# Design review: a nanobody against a DUF4157 domain

The target is a DUF4157 domain-containing protein from Bacteroidota, and the sequence used may be a single domain of it.

Target sequence: MKVKIKEKSLIAKMAAWYMGSKNIAIVFGKTIHLHGVNKNEFMAVEQWVNHELVHVRQYQRYGFFTFLAIYAIESLRKGYYNNRFEVEARIGETTGEKITIH

Starting nanobody (VHH, 124 residues): QVQLVESGGGLVQPGGSLRLSCVASGFTYSEEYLRYLGWFRQAPGKEREGLSLIAVENPGYTSYSDSVKGRFTISRDNAKNTVYLQMNSLKPEDTAVYYCVAFRDFFLSWSIYWGQGTQVTVSS

This is the structural model for those sequences.
Amino acid sequence: MKVKIKEKSLIAKMAAWYMGSKNIAIVFGKTIHLHGVNKNEFMAVEQWVNHELVHVRQYQRYGFFTFLAIYAIESLRKGYYNNRFEVEARIGETTGEKITIH
Amino acid sequence: QVQLVESGGGLVQPGGSLRLSCVASGFTYSEEYLRYLGWFRQAPGKEREGLSLIAVENPGYTSYSDSVKGRFTISRDNAKNTVYLQMNSLKPEDTAVYYCVAFRDFFLSWSIYWGQGTQVTVSS
């Protein structure tokens, strides 16, 4: 699976501002958007990488707009923590799947 | 806002030991927010290097980089939100600024919080 990492992302900057954070990694399709953290720092944390990779796979499985819609519905019904897509991502943190960065 | 305060750094001879501490404050302890506590370091002229993590919800889960596996041990006092790094068999190559880190998980995203850092110097 190929995943793009974009440093100093405007999307990530806006997300960080909205959430009140100085830095963030956030998944949008097959791109992991970074703000306030560089690629090497992100890649140094296997659990962080693996969590975000699950979200990339979810986008690929359902399609970009469909996934966002069902994610939003799931969040409204179950809340963030019990959202099944976040539960899946947390389980995936301990998998050893490697990524290829281009 | 999460705040991380490190202590325990200093000067030590090769082969010696140090114990670093980090107190994490200013966050909600819900499972939805804080996932891991851990340690990075940055040696002069090098990029920051991840060393160890400990899971907040599952304190039996720990991870280590190959460079420190077997010499460093991460542990946590769950009641006090304090994480420790026991550093044994220290080498001059371990000289660096050591940073406590915390990872927060929220809505398709993760954030990292950095402490101010504490200097560890292993002199020959």
């Amino acid at each position: 699976m190929k995943v793009k990492i974009k440093e100093k992302s405007l999307i990530a900057k806006m997300a960080a501002w909205y959430m009140g954070s100085k830095n963030i990694a956030i998944v949008f399709g097959k791109t992991i958007h970074l703000h306030g953290v560089n690629k090497n720092e992100f890649m140094a944390v296997e659990q962080w990488v693996n969590h975000e990779l699950v979200h990339v796979r979810q986008y690929q499985r359902y399609g970009f707009f469909t996934f966002l819609a069902i994610y939003a519905i799931e969040s409204l019904r179950k809340g963030y923590y019990n959202n099944r897509f976040e539960v899946e991502a947390r389980i995936g943190e301990t998998t050893g799947e490697k990524i290829t960065i281009h | 806002q999460v705040q991380l305060v490190e202590s325990g750094g200093g000067l030590v001879q090769p082969g010696g030991s140090l114990r670093l501490s980090c107190v994490a404050s200013g966050f909600t302890y819900s499972e939805e927010y804080l996932r891991y506590l851990g340690w990075f370091r940055q040696a002069p002229g090098k990029e920051r290097e991840g060393l160890s993590l400990i899971a907040v919800e599952n304190p039996g889960y720990t991870s280590y980089s190959d460079s420190v596996k077997g010499r460093f041990t991460i542990s946590r006092d769950n009641a006090k939100n304090t994480v420790y790094l026991q550093m044994n068999s220290l080498k001059p190559e371990d000289t660096a600024v050591y940073y406590c880190v915390a990872f927060r998980d929220f809505f398709l995203s993760w954030s990292i919080y950095w402490g101010q850092g504490t200097q560890v110097t292993v002199s020959s």

The site on the target combines a strand, Asn23 to Val27, with helices bearing Gln47, Trp48, His55, Phe67 and Tyr71. It also takes in the loop residues Tyr80 and Tyr81 and a charged patch of Glu86, Arg90 and Glu93. Numbering is sequential along each chain and follows no antibody scheme. All structures and binding outcomes here are computed, not measured.

## Round 1: positions 31, 35 and 36

The binder takes aspartate in place of Glu31, tryptophan in place of Arg35 and arginine in place of Tyr36. Glu31 has no lasting contact. Arg35 lies against target Arg90 and salt-bridges Glu93, while Tyr36 touches target Gln47 and hydrogen-bonds to Glu93.

The binder with these mutations is predicted to match the starting design, which remains the reference, meaning the best design so far. Trp35 leaves the interface and Arg36 takes over the salt bridge, so losses and gains may cancel.

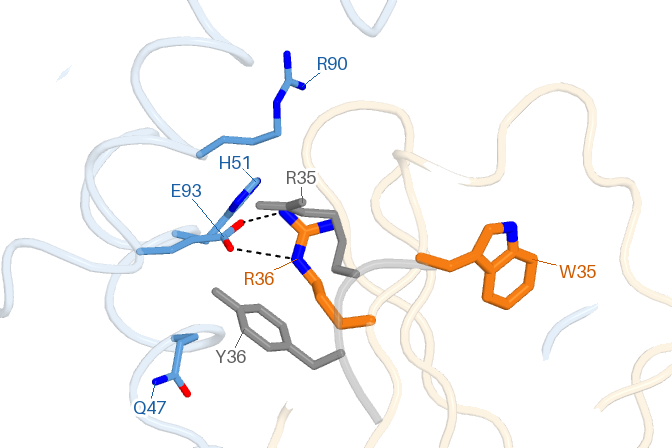
Arginine in place of Tyr36 and tryptophan in place of Arg35 near target Gln47, Arg90 and Glu93, with old side chains gray, new ones orange and target residues blue. Dashes in these pictures mark polar contacts in a single prediction; the text goes by what most predictions agree on, which may be fewer bonds.

## Round 2: position 106

Glycine goes in place of Phe106, a CDR3 residue that rests on target Met19 and Tyr80 and hydrogen-bonds to Tyr80 through its backbone.

The mutant should, by prediction, bind the target more avidly than the reference, and it is carried forward. Glycine keeps the backbone bond, and binder Asp105 now settles against Tyr80. Removing the ring may let the loop sit with less strain.

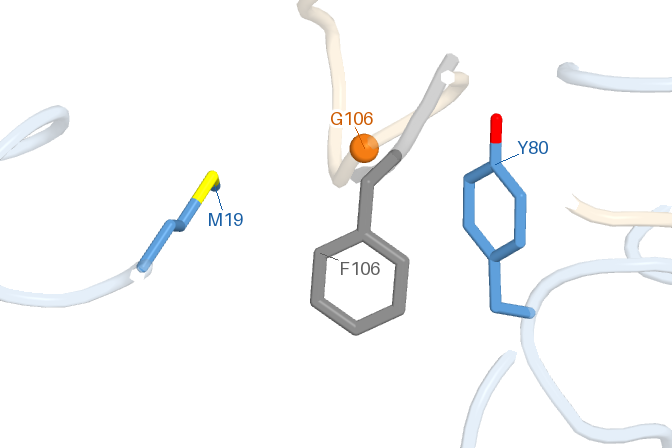
Glycine in place of Phe106, beside target Met19 and Tyr80.

## Round 3: position 105

Serine goes in place of Asp105, which hydrogen-bonds to target Tyr80 and salt-bridges Arg90 but lies near the like-charged Glu93.

The variant's affinity is estimated to be close to that of the reference, which stays. Serine still bonds to Tyr80. Removing the charge probably gives up an attraction and a repulsion together.

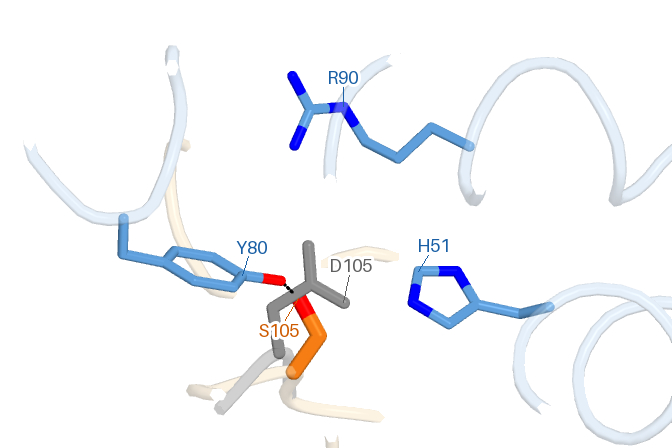
Serine in place of Asp105, with target His51, Tyr80 and Arg90.

## Round 4: positions 57, 104 and 106

This round puts arginine in place of Glu57, alanine in place of Arg104 and phenylalanine in place of Gly106. On the target, the old residues respectively hydrogen-bond to Tyr81, graze Met19 and bond to Tyr80 through the backbone.

With these mutations, the binder is predicted to hold the target more loosely, and they are dropped. Arg57 merely leans on Tyr81, Ala104 makes no stable contact, and Phe106 touches Met19 without the Tyr80 bond. Reversing round 2 plausibly contributes, though its share is not isolated.

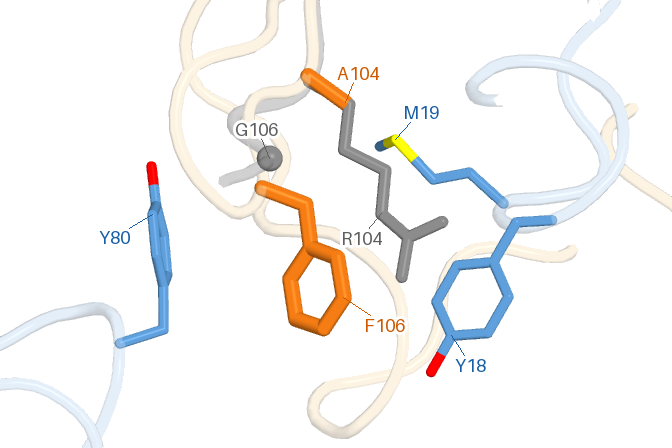
Phenylalanine in place of Gly106 and alanine in place of Arg104, near target Tyr18, Met19 and Tyr80.

## Round 5: positions 31, 32 and 33

CDR1 takes aspartate in place of Glu31, lysine in place of Glu32 and asparagine in place of Tyr33. Glu31 is off the interface, Glu32 rests on target Tyr81, and Tyr33 on target Tyr80.

The binder with these mutations is predicted to outbind the reference and replaces it. The new residues have the same partners, so contacts do not explain the gain. A less negative loop may suit the site's glutamates.

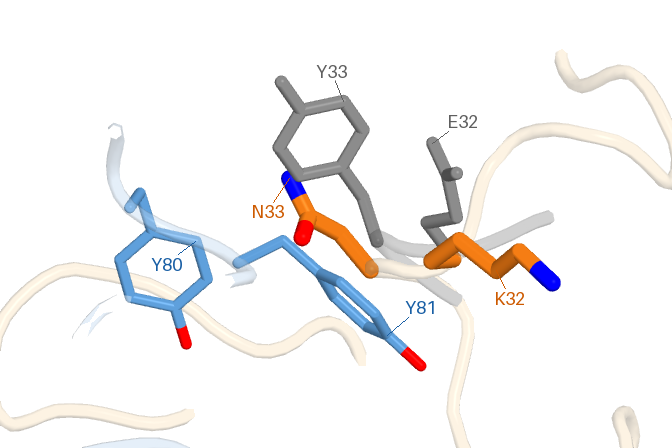
Asparagine in place of Tyr33 and lysine in place of Glu32, with target Tyr80 and Tyr81.

## Round 6: position 103

Leucine goes in place of Phe103, which lies against target Val45 and Trp48.

The mutant is expected to bind much as the reference does and is not kept. Leucine loses Val45 but still meets Trp48, suggesting that a smaller hydrophobic side chain is enough.

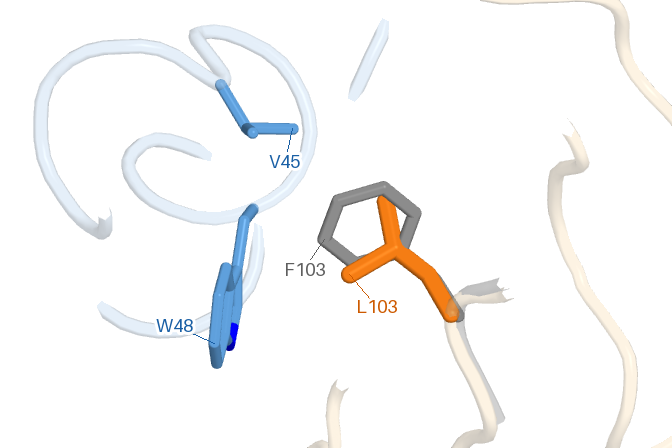
Leucine in place of Phe103, beside target Val45 and Trp48.

## Round 7: positions 32, 110 and 112

The mutations are leucine in place of Lys32, threonine in place of Trp110 and leucine in place of Ile112. Lys32 touches target Tyr81. Trp110 nestles among target Gln47, Trp48, His51 and Glu93, and Ile112 meets target Asn23 and Trp48. Both also pair with the target strand through their backbones.

The variant's affinity is estimated to be lower than that of the reference. The leucines largely preserve their contacts. Thr110 keeps the pairing and adds a hydrogen bond to target Glu52, but packs only against Trp48. Losing the broad indole ring is the likeliest cost.

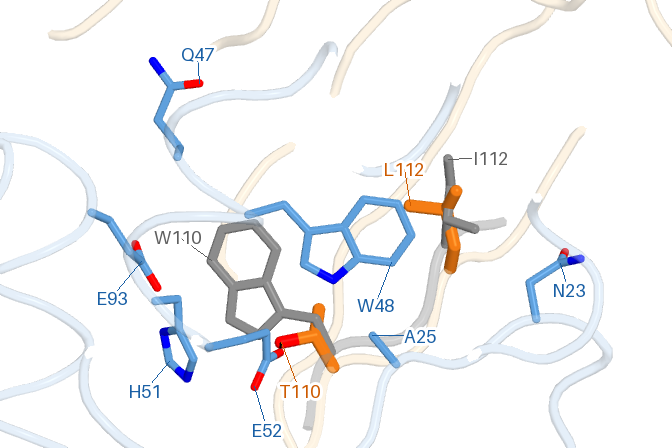
Threonine in place of Trp110 and leucine in place of Ile112, among target Asn23, Trp48, His51 and Glu52.

## Round 8: position 36

Glutamate goes in place of Tyr36, which contacts target Gln47 and hydrogen-bonds to Glu93.

Here the modelled binding is far looser than the reference's. Glu36 only brushes target Val45 and Gln47, and binder Tyr61 loses its hydrogen bond to Gln47. A carboxylate cannot donate a hydrogen bond to Glu93 and is probably repelled by it.

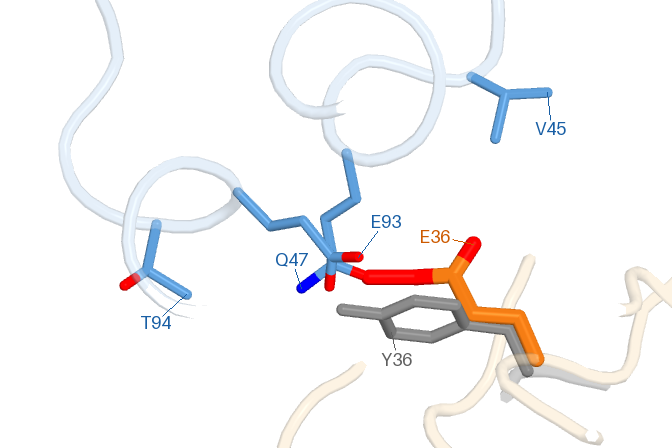
Glutamate in place of Tyr36, with target Val45, Gln47 and Glu93.

## Round 9: position 108

Tyrosine goes in place of Leu108. The leucine fits among target His55, Phe67 and Tyr71, while its backbone bonds to Val27, Tyr71 and Glu86.

The binder with this tyrosine is predicted to underperform the reference by a wide margin. Tyr108 lies against target Ile26 and Tyr71 without those backbone bonds, and binder Ile112 loses its pairing with target Asn23. The ring seems too large for the pocket, displacing the loop.

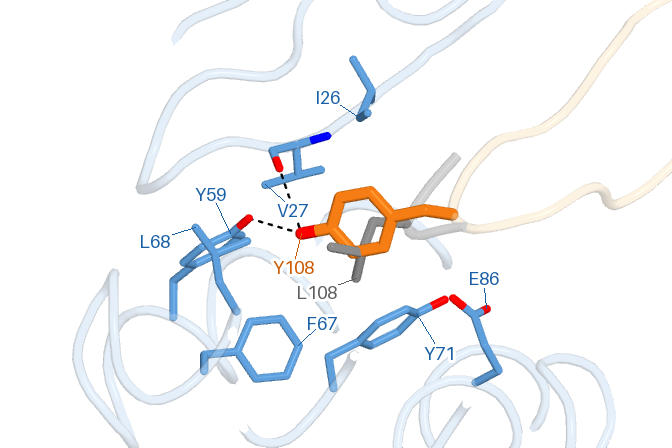
Tyrosine in place of Leu108, among target Ile26, Val27, Phe67 and Tyr71.

## Round 10: positions 37, 55 and 105

The binder takes methionine in place of Leu37, serine in place of Ala55 and glycine in place of Asp105. Only Asp105 consistently touches the target, bonding to Tyr80 and Arg90 while sitting near the like-charged Glu86.

The mutant is expected to bind more avidly and becomes the reference. Met37 and Ser55 stay off the interface, Gly105 just grazes Tyr80, and binder Tyr113 gains contact with target Ser21. Loop flexibility, relief of repulsion or better internal packing could each contribute.

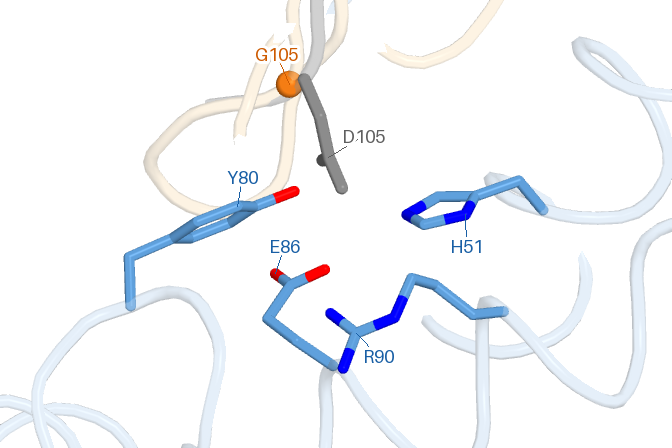
Glycine in place of Asp105, near target Tyr80, Glu86 and Arg90.

## Round 11: positions 61, 105 and 112

This round puts leucine in place of Tyr61, leucine in place of Gly105 and arginine in place of Ile112. Tyr61 hydrogen-bonds to target Gln47 and touches Thr94, Gly105 skims target Tyr80, and Ile112 meets target Asn23 and Trp48.

The variant's estimated affinity is lower than the reference's. Arg112 gains a salt bridge to target Glu41 and Leu105 reaches target Tyr80 and Glu86, but Leu61 gives up Gln47. The added contacts apparently fail to repay that loss or a stiffer loop.

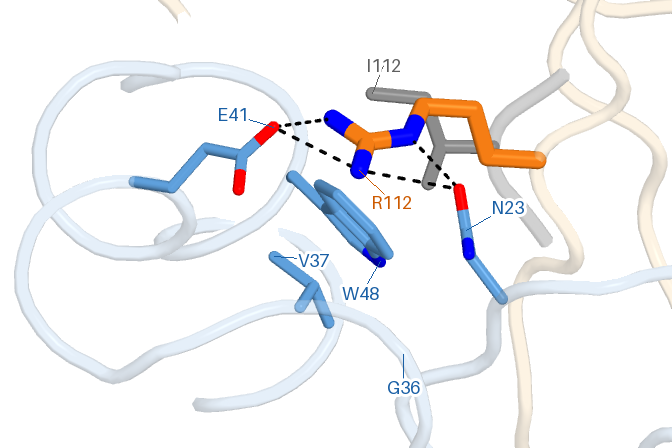
Arginine in place of Ile112, with target Asn23, Val37, Glu41 and Trp48.

## Round 12: positions 33, 36 and 109

The mutations are tyrosine in place of Asn33, arginine in place of Tyr36 and phenylalanine in place of Ser109. Asn33 touches target Tyr80, Tyr36 engages target Gln47 and Glu93, and Ser109 sits against target Ile24 and Ile26.

This combination is predicted to bind far more loosely than the reference. Tyr33 loses contact, Arg36 salt-bridges Glu93, and Phe109 adds target Met19. Since Arg36 is tolerated in round 1, albeit with different neighbours, suspicion falls on crowding at the strand by Phe109 and on the return of Tyr33.

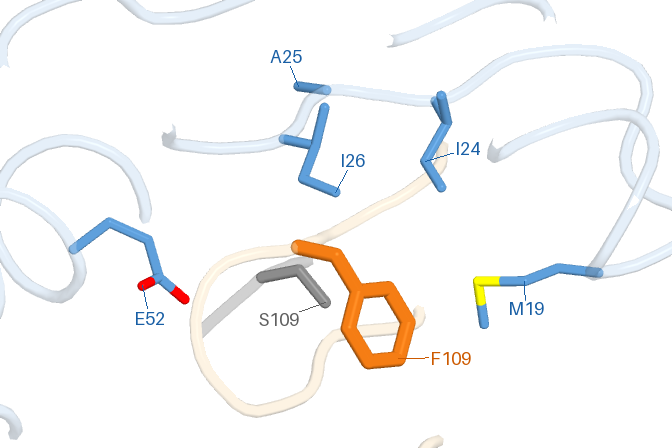
Phenylalanine in place of Ser109, beside target Met19, Ile24 and Ile26.

## Round 13: positions 36, 103 and 105

The binder takes threonine in place of Tyr36, leucine in place of Phe103 and alanine in place of Gly105. Tyr36 contacts target Gln47 and Glu93, Phe103 covers target Val45 and Trp48, and Gly105 brushes target Tyr80.

The binder with these mutations is predicted to match the reference, which stays. Thr36 and binder Ser55 hydrogen-bond to Gln47, Leu103 keeps both partners, and Ala105 rests on Tyr80. The new polar contacts may offset the missing tyrosine.

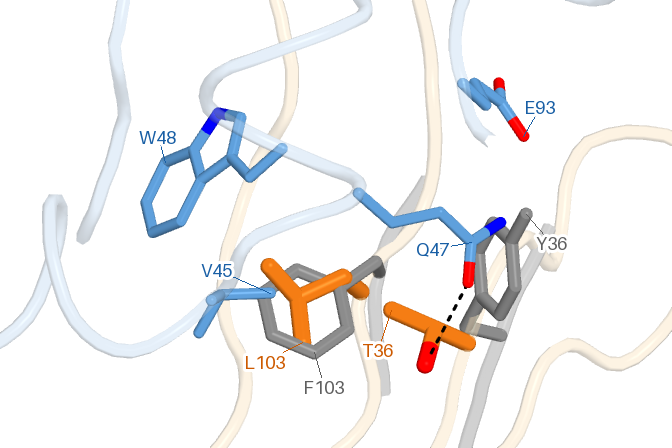
Threonine in place of Tyr36 and leucine in place of Phe103, with target Val45, Gln47, Trp48 and Glu93.

## Round 14: positions 33, 34 and 55

This round puts tyrosine in place of Asn33, lysine in place of Leu34 and alanine in place of Ser55. Only Asn33 has a steady partner, target Tyr80.

The mutant is expected to bind less avidly than the reference. Tyr33 still touches Tyr80, the other two remain uninvolved, and binder Tyr113 loses target Ser21. The contacts explain little, although two of the mutations undo parts of rounds 5 and 10.

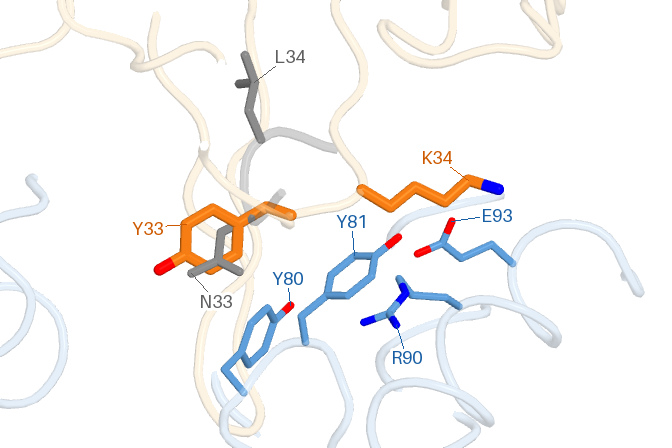
Tyrosine in place of Asn33 and lysine in place of Leu34, near target Tyr80 and Tyr81.

## Round 15: positions 53, 105 and 109

The mutations are aspartate in place of Leu53 and alanine in place of both Gly105 and Ser109. Leu53 lies on target Val45 and Gln47, Gly105 skims target Tyr80, and Ser109 meets target Ile24 and Ile26.

The variant's affinity is estimated to be far below that of the reference. Asp53 hydrogen-bonds to Gln47 but loses the packing, and binder Tyr61 loses its own Gln47 bond. Both alanines add contact, and Ala105 is tolerated in round 13. Placing a charge by the hydrophobic Val45 is the most plausible cause.

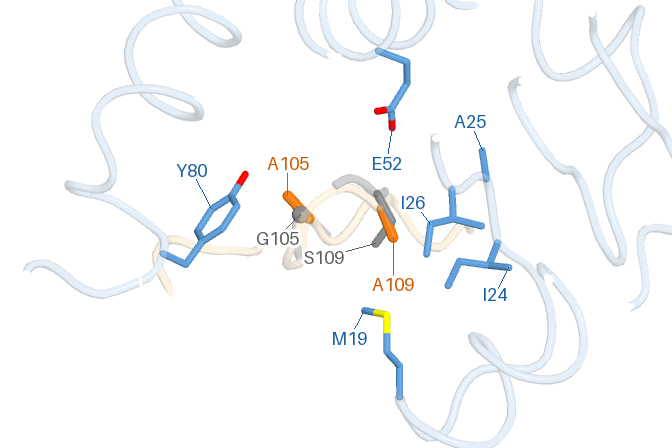
Alanine in place of Ser109 and of Gly105, with target Met19, Ile24, Ile26 and Tyr80.

## Round 16: position 108

Glutamine goes in place of Leu108, which sits among target His55, Phe67 and Tyr71 and pairs with the backbone of Val27.

With glutamine, the binder is modelled to bind about as tightly as the reference, which is retained. Gln108 keeps the pairing, loses Phe67 and hydrogen-bonds to target Tyr59. Set beside round 9, this suggests that size and flexibility matter more here than hydrophobicity.

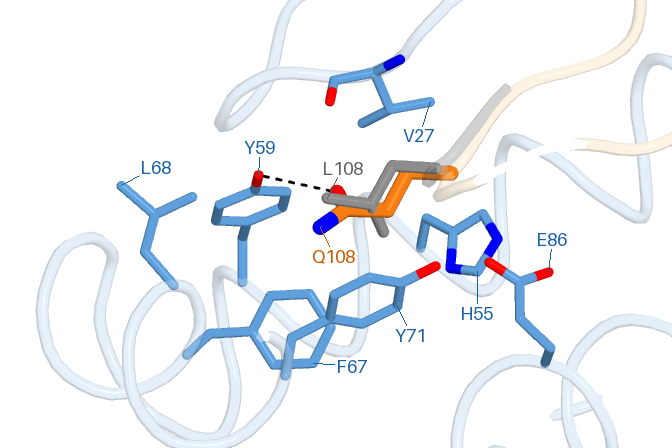
Glutamine in place of Leu108, among target Val27, His55, Tyr59 and Tyr71.

## Round 17: positions 35, 107 and 111

The binder takes phenylalanine in place of Arg35, leucine in place of Phe107 and tyrosine in place of Ser111. Arg35 is near the like-charged target Arg90, Phe107 rests on target Leu68 and Tyr71, and Ser111 hydrogen-bonds to target Ser21.

The binder with these mutations is predicted to fall far short of the reference. Phe35 meets target Tyr80 and Arg90, Leu107 loses Leu68, and Tyr111 trades its hydrogen bond for contact with target Met19, Ser21 and Ile24. Reduced packing at 107 or bulk beside the strand could be responsible.

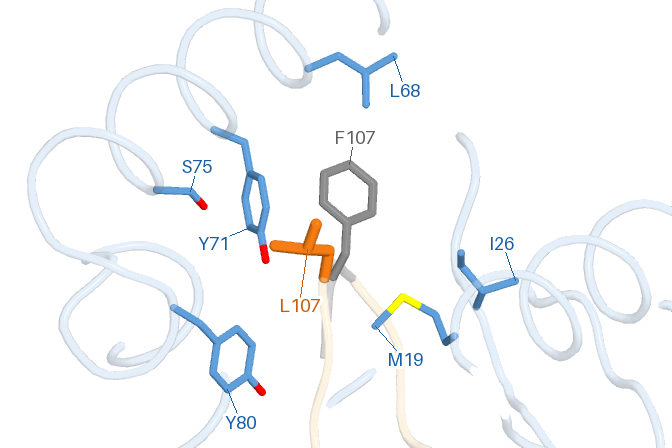
Leucine in place of Phe107, near target Leu68, Tyr71 and Tyr80.

## Round 18: positions 33, 36 and 108

This round puts threonine in place of Asn33, histidine in place of Tyr36 and tryptophan in place of Leu108. Asn33 touches target Tyr80, Tyr36 engages target Gln47 and Glu93, and Leu108 occupies the target pocket at His55, Phe67 and Tyr71.

The mutant is expected to bind far less avidly than the reference. Most contacts survive and Trp108 adds target Leu68, although binder Tyr61 loses its Gln47 bond and binder Phe40 leaves target Ala44. An overfilled pocket would agree with round 9, but tryptophan is not tested alone.

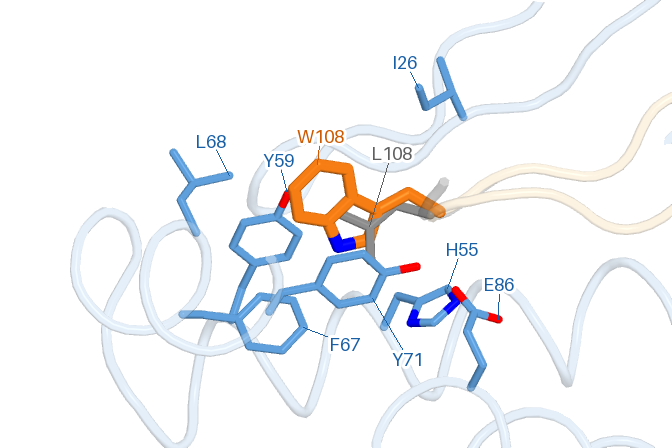
Tryptophan in place of Leu108, among target His55, Phe67, Leu68 and Tyr71.

## The resulting design

The best design is the reference from round 10, predicted to bind far better than the start. It carries Gly106 from round 2; Asp31, Lys32 and Asn33 from round 5; and Met37, Ser55 and Gly105 from round 10. Its interface is modelled with confidence.

Final sequence: QVQLVESGGGLVQPGGSLRLSCVASGFTYSDKNLRYMGWFRQAPGKEREGLSLISVENPGYTSYSDSVKGRFTISRDNAKNTVYLQMNSLKPEDTAVYYCVAFRGGFLSWSIYWGQGTQVTVSS

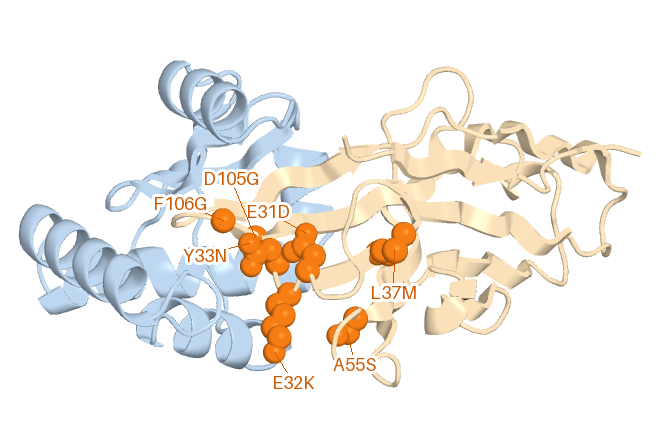
The whole final complex, with the target pale blue, the binder pale orange and side chains that differ from the start as orange spheres.

## What this target wants from a binder

The predictions favor a CDR3 whose backbone, at positions 108, 110 and 112, pairs with target Val27, Ala25 and Asn23. Position 108 suits leucine or glutamine. Evidence from combined mutations also supports keeping large aromatics at 107 and 110, small serines at 109 and 111, and isoleucine at 112. Leading into this segment, glycine is favored at 106, a small residue at 105, and phenylalanine or leucine at 103.

Around target Gln47, the predictions favor the binder's hydrophobic Leu53, its hydrogen-bonding Tyr61 and a hydrogen-bond donor at 36. Binder Lys32 and Asn33 cover target Tyr81 and Tyr80. Framework residues Phe40, Glu47, Arg48 and Ser63 also contact the target but remain untested.

The clearest things to avoid are tyrosine at 108 and glutamate at 36, each a large predicted loss on its own. Tryptophan at 108, aspartate at 53 and aromatics at 109 or 111 are suspect too. Extra contacts alone are a poor guide: several variants add them yet are predicted to bind more weakly, while two of the three gains include trimming a CDR3 residue to glycine.